# Mutating a nanobody against a DUF433 domain-containing protein

The target was a DUF433 domain-containing protein from Rhodohalobacter.

Target sequence: MAPGNNPIEKRKDVLGGTPVFKSTRVPVSTFFEYLELGHTINDFLNDFPTVSREQAIQVLEKFKDQLLQPQ

Starting nanobody, numbered sequentially: QVQLVESGGGSVQPGESLRLSCQASGRISSINIMAWYRQAPGKQRELVARIIGSRLTEYGDSAWGRFTISRDNTRNTVYLQMTSLNVEDTAVYYCNGDNRYGDADDEPVDYWGRGTQVTVSS

Folding the sequences together gives this model.
């Protein structure tokens, strides 16, 4: 994952510091809850249009990269 | 600007069912969170059910297992299906819309209906 392109943001004035998609108030956890229930990325983006497809994919890529890193 | 109008309230006997509707004057697809609250005489307003986006549901303790919230964006309507009603469910039921999961630059805005009375008595 490229440095400096973080799709996730934590700000004290946004939902008490809950991790959100950058420049939104949408919790990243809400995205994963959609997926855990079997809904599509498109279902999520339709319901939360302030999140771009690029941001949603970047979140998935971020966690994929973290899992693939050697320990 | 969104206006919310509840309907479907009324008087029923214990064990019966009711379906509440909340009709919006604007498009509810722009409101990330819709909810039902209720307030019985002498009590504080309490959460009954919440739907986040169109898929994630949460229920207050009083509603668990008996009530179902759903949302139809094409009809600009939110529903509360209530079953196994008992006298403790007697309250004014309010529809609520909330944009807390919106754009970071927008201030969150609450929308409230005027409420619909549900009375459960034998």
């Amino acid at each position: 994952m490229a440095p400096g392109n973080n799709p996730i943001e934590k700000r004290k004035d946004v939902l008490g510091g809950t991790p959100v998609f950058k420049s939104t108030r949408v919790p990243v956890s809400t995205f994963f809850e959609y997926l855990e229930l079997g809904h599509t990325i498109n279902d999520f983006l339709n319901d939360f249009p302030t999140v771009s497809r690029e941001q949603a994919i970047q979140v998935l890529e971020k966690f994929k990269d973290q899992l693939l890193q050697p320990q | 600007q969104v206006q919310l109008v509840e309907s479907g309230g009324g008087s029923v006997q214990p064990g019966e069912s009711l379906r509440l509707s909340c009709q919006a004057s604007g498009r509810i697809s722009s409101i990330n969170i819709m909810a039902w609250y209720r307030q019985a005489p002498g009590k504080q307003r309490e959460l009954v059910a919440r739907i986040i986006g169109s898929r994630l549901t949460e229920y207050g303790d009083s509603a668990w297992g008996r009530f179902t919230i759903s949302r139809d964006n094409t009809r600009n309507t939110v529903y509360l299906q209530m079953t196994s009603l008992n006298v403790e469910d007697t309250a004014v039921y309010y529809c609520n819309g909330d944009n807390r999961y919106g754009d970071a630059d927008d201030e969150p805005v609450d929308y409230w209906g005027r409420g619909t009375q549900v009375t459960v008595s034998s």

All structures and effects on binding described here were computed, not measured.

## Trial 1: I52->M and L56->I

I52->M with L56->I gave weaker predicted binding than the reference (the best design so far, initially the starting nanobody). In CDR2, I52 had grazed target T30, Y34 and F48, while L56 lay against target E33 and Y34. Both replacements were hydrophobic, so shape may have mattered, but no reliable pose emerged.

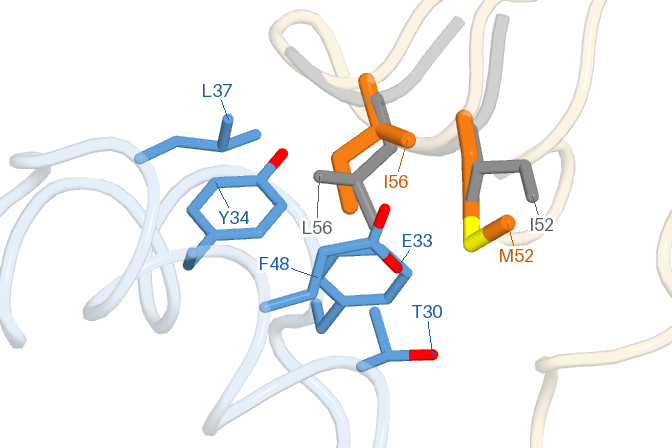
I52->M and L56->I near target T30, E33, Y34 and F48, with old side chains gray, new ones orange and target residues blue. In every panel, a dashed line is a polar contact in that particular model; the text counts only contacts that most of the models share.

## Trial 2: G53->S and L56->K

In the G53->S, L56->K variant, predicted recognition of the target was far poorer. G53 had lightly touched target Y34, D47 and F48. The variant could not be placed confidently; serine may have crowded that spot, or lysine replaced leucine's packing poorly.

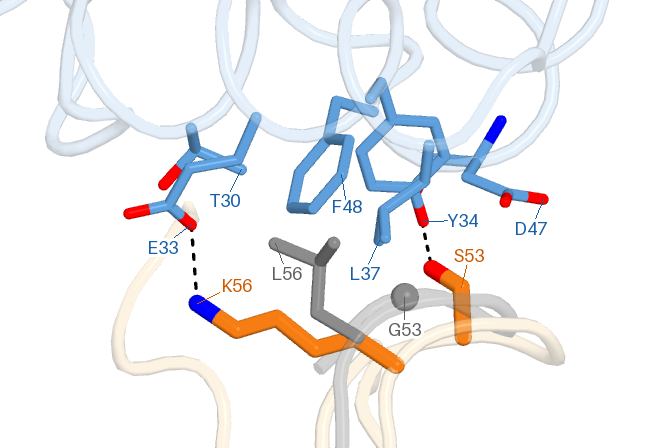
G53->S and L56->K near target E33, Y34, D47 and F48.

## Trial 3: R100->W and D103->A

According to the structural model, R100->W with D103->A increased binding, and this became the reference. In CDR3, tryptophan kept arginine's packing on target L15 and backbone hydrogen bond to target R25, and added packing on R25. Binder A103 and A104 gained backbone bonds to R25, while binder Y101 and P108 lost packing on L15 and R25, respectively. Removing a positive charge near R25, or settling the loop, may have helped.

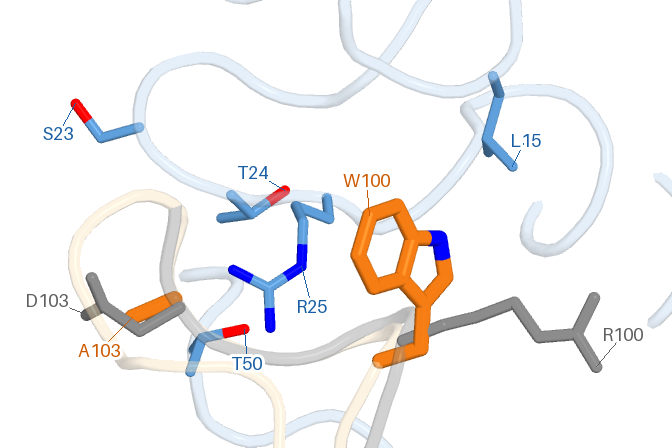
R100->W and D103->A near target L15, S23 and R25.

## Trial 4: W100->R and G102->W

With W100->R and G102->W in place, predicted binding fell sharply, leaving no dependable pose. G102 had hydrogen-bonded to target R25, backbone to backbone. Arginine at 100 had been compatible with the starting complex, so suspicion fell mainly on bulk at 102.

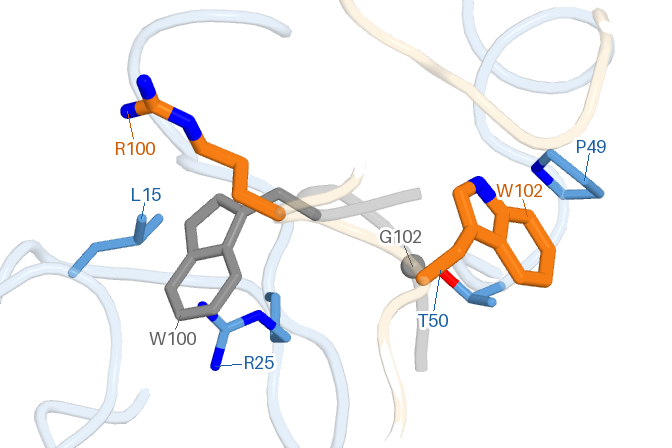
W100->R and G102->W near target L15, R25 and T50.

## Trial 5: S54->L and Y101->L

The predicted effect of S54->L and Y101->L on binding was a large reduction. Binder S54 had hydrogen-bonded to target D47, and Y101 had rested on target P27 and F48. Leucine offered neither a hydroxyl nor a flat ring, though the uncertain pose left the cause open.

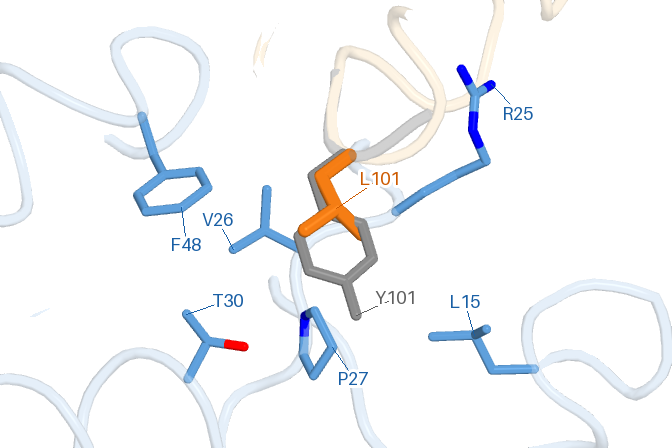
Y101->L near target V26, P27 and F48.

## Trial 6: G102->R and D106->N

When G102->R and D106->N were modeled, the complex was greatly destabilized and lacked a trustworthy pose. Both original residues had bonded to target R25 through their backbones. Replacing glycine may have distorted CDR3, and both mutations made the loop more positive near that arginine.

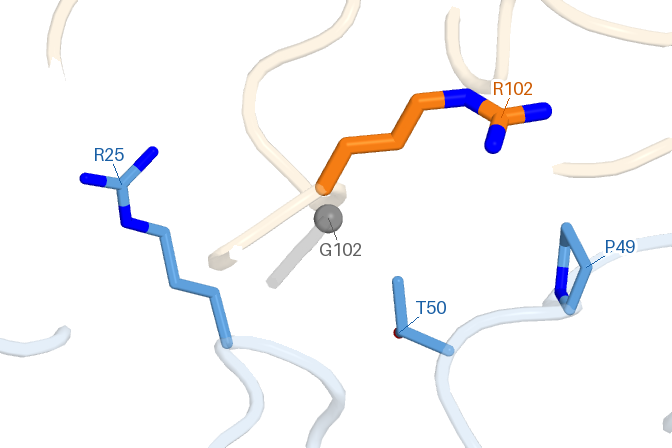
G102->R near target R25, P49 and T50.

## Trial 7: S54->D and D106->W

S54->D with D106->W was predicted to bind far more weakly than the reference, with no reliable placement. Aspartate at 54 would have faced target D47, turning a hydrogen bond into likely repulsion. Tryptophan also removed an acid from a position whose backbone had bonded to target R25.

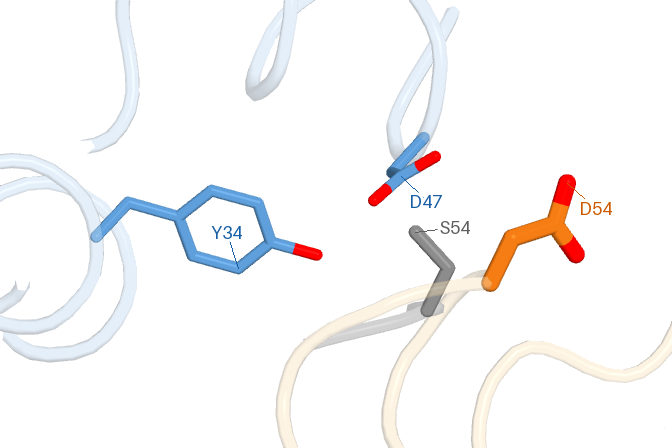
S54->D near target Y34 and D47.

## Trial 8: S54->L and L56->I

In the S54->L, L56->I variant, modeled recognition was much poorer. Binder L54 kept the backbone bonds to target Y34 and D47, but merely packed against D47 where serine's hydroxyl had bonded to it. I56 still lay on target E33 and Y34. Covering a carboxylate with a nonpolar group was plausibly costly, although isoleucine may have contributed.

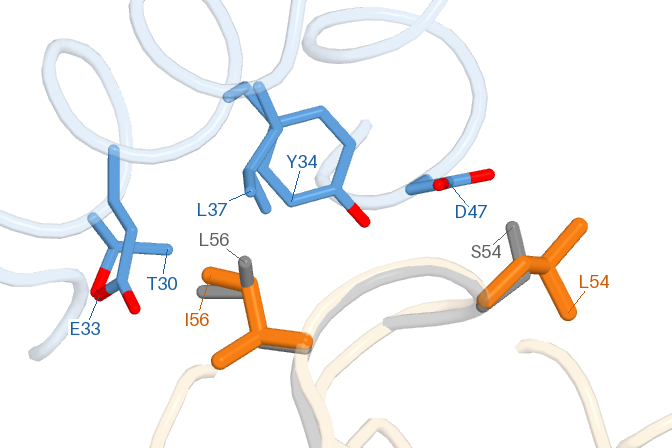
S54->L and L56->I near target E33, Y34 and D47.

## Trial 9: W100->F and G102->K

According to the structural model, W100->F with G102->K greatly decreased binding, and the pose became uncertain. Phenylalanine preserved an aromatic ring for target L15 and R25. Lysine was the likelier problem, since chemically different replacements of G102 had now all accompanied large losses.

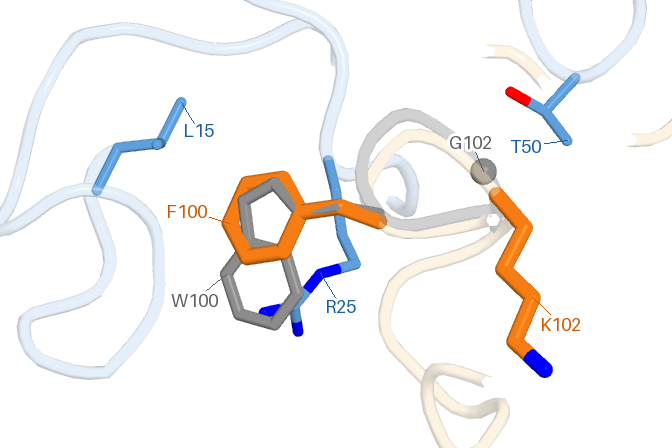
W100->F and G102->K near target L15, R25 and T50.

## Trial 10: A103->S and D106->Y

With A103->S and D106->Y in place, predicted binding fell. Both CDR3 positions kept their backbone bonds to target R25, but binder A104 lost its own. A shifted loop or the missing negative charge may have been responsible.

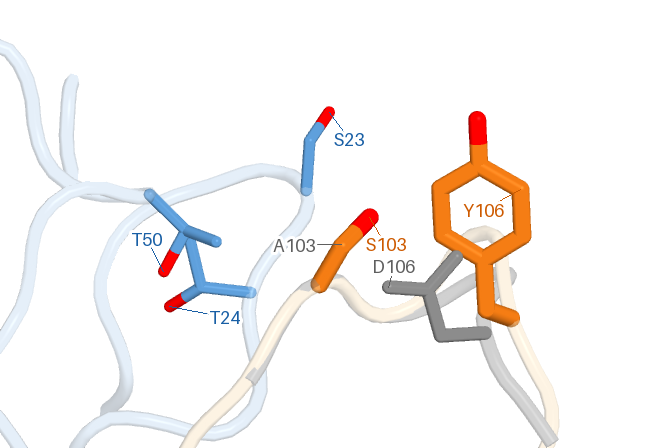
A103->S and D106->Y near target S23, T24 and T50.

## Trial 11: W100->P and P108->I

The computed effect of W100->P and P108->I on binding was a reduction. Proline kept the backbone bond to target R25 but lost tryptophan's packing on L15 and R25. Binder I108 now packed on R25, which P108 had only brushed, and Y101 regained target L15, apparently without compensating.

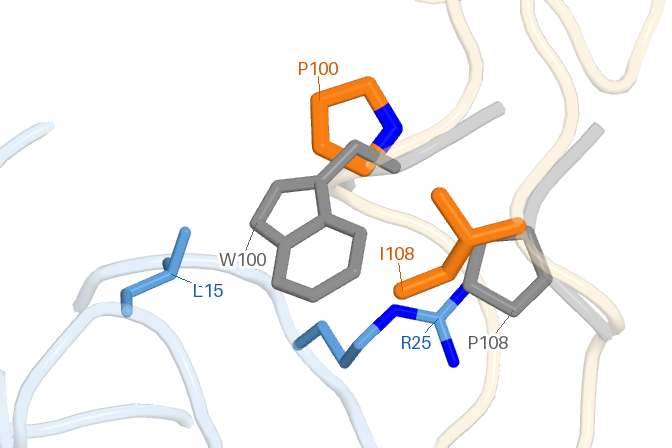
W100->P and P108->I near target L15 and R25.

## Trial 12: W100->L and D106->E

When W100->L and D106->E were modeled, the complex was stabilized, and this variant became the reference. Leucine retained packing on target L15 but not R25, and both positions kept their backbone bonds to R25. Binder Y101 regained L15 and P108 regained R25, while A104 lost its bond to R25. Leucine may have left its neighbors room while still covering L15; glutamate preserved the negative charge.

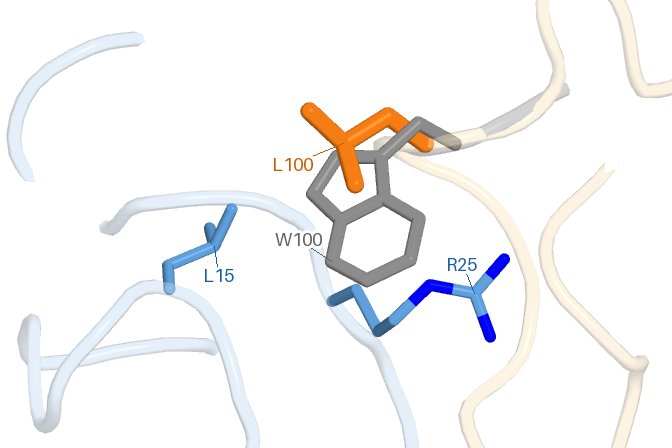
W100->L near target L15 and R25.

## Trial 13: L56->Q and P108->Y

L56->Q with P108->Y gave weaker predicted binding than the reference. L56 had packed against target T30, E33 and Y34, whereas polar glutamine retained only E33. Y108 scarcely reached target R25. The lost packing seemingly outweighed new polar contacts, including a salt bridge from binder R75 to target D47.

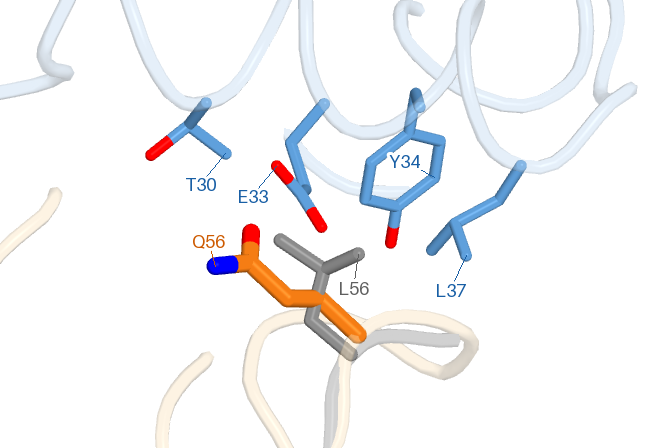
L56->Q near target T30, E33 and Y34.

## Trial 14: Y101->F and P108->L

In the Y101->F, P108->L variant, predicted recognition was intact, and the reference stayed. Phenylalanine reproduced tyrosine's packing on target L15, V26, P27 and F48, suggesting that the hydroxyl was dispensable. Leucine, like proline, rested on target R25.

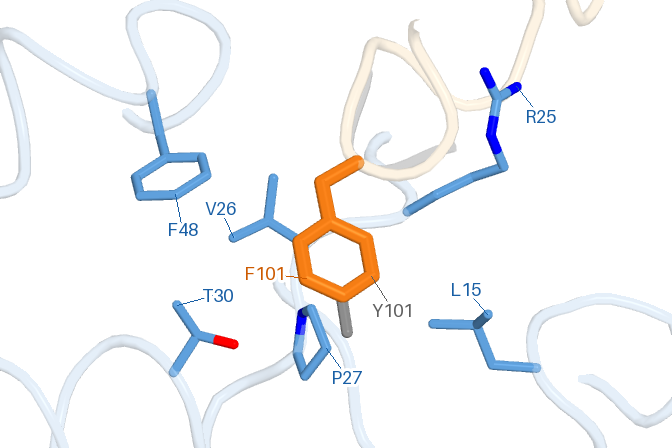
Y101->F near target L15, V26, P27 and F48.

## Trial 15: D98->N and Y101->F

According to the structural model, D98->N with Y101->F left binding essentially unaffected, so neither was kept. CDR3 position 98 made no lasting target contact with either side chain, and F101 again matched tyrosine's packing. Binder R75 gained a salt bridge to target D47, while binder R55 and P108 lost packing on D43 and R25, respectively.

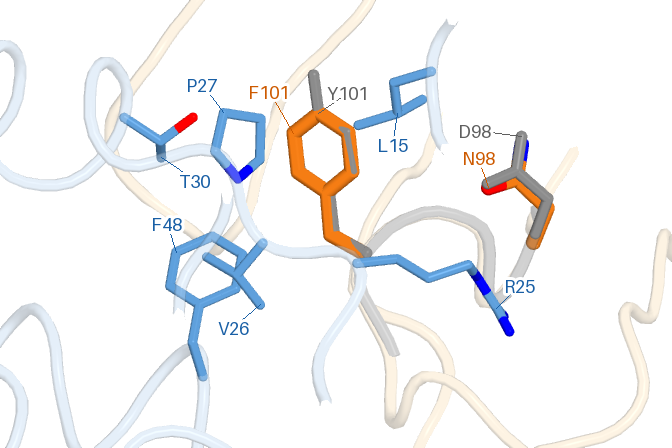
D98->N and Y101->F with target L15, V26, P27 and F48.

## Trial 16: I52->D and Y101->F

With I52->D and Y101->F in place, predicted binding fell steeply, and no convincing pose remained. Because F101 had been tolerated twice, aspartate was the probable cause. It put a charge where isoleucine had packed on target F48, with acidic target D47 nearby.

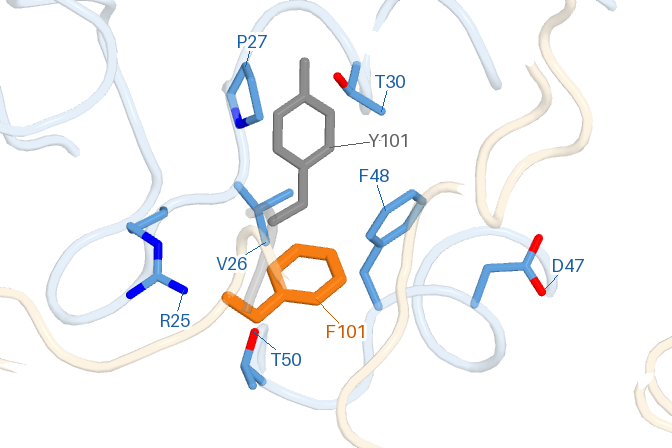
Y101->F near target V26, P27 and F48, with the variant overlaid on the reference's pose.

## The final design

The best design came from trial 12 and carried R100->L, D103->A and D106->E. It was predicted to bind far better than the starting nanobody, with moderate confidence in its interface.

Final sequence: QVQLVESGGGSVQPGESLRLSCQASGRISSINIMAWYRQAPGKQRELVARIIGSRLTEYGDSAWGRFTISRDNTRNTVYLQMTSLNVEDTAVYYCNGDNLYGAADEEPVDYWGRGTQVTVSS

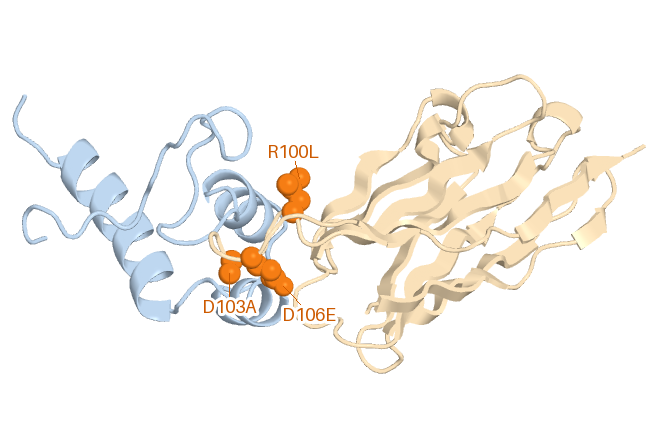
The final complex, with the target pale blue, the binder pale orange and side chains differing from the start as orange spheres.

## What this target wants

Along the target's S23 to P27 loop, the predictions favored a CDR3 that hydrogen-bonded through its backbone, chiefly to R25. That went with glycine at binder position 102, alanine at 103 and 104, and an acid at 106. They also favored leucine or tryptophan at 100 against target L15, and an aromatic ring at 101 against L15, V26, P27 and F48.

On the target's helical face, they favored the original CDR2: I52 against F48, tiny G53, the S54 hydroxyl for D47, and L56 against T30, E33 and Y34. Binder R55, salt-bridged to target D43, and N32, against target F48, also carried contacts but were never varied.

The predictions argued against large side chains at 102, acids at 52 or 54, leucine at 54, proline at 100, and replacing L56. Because mutations always came in pairs, these single-position preferences remained inferences.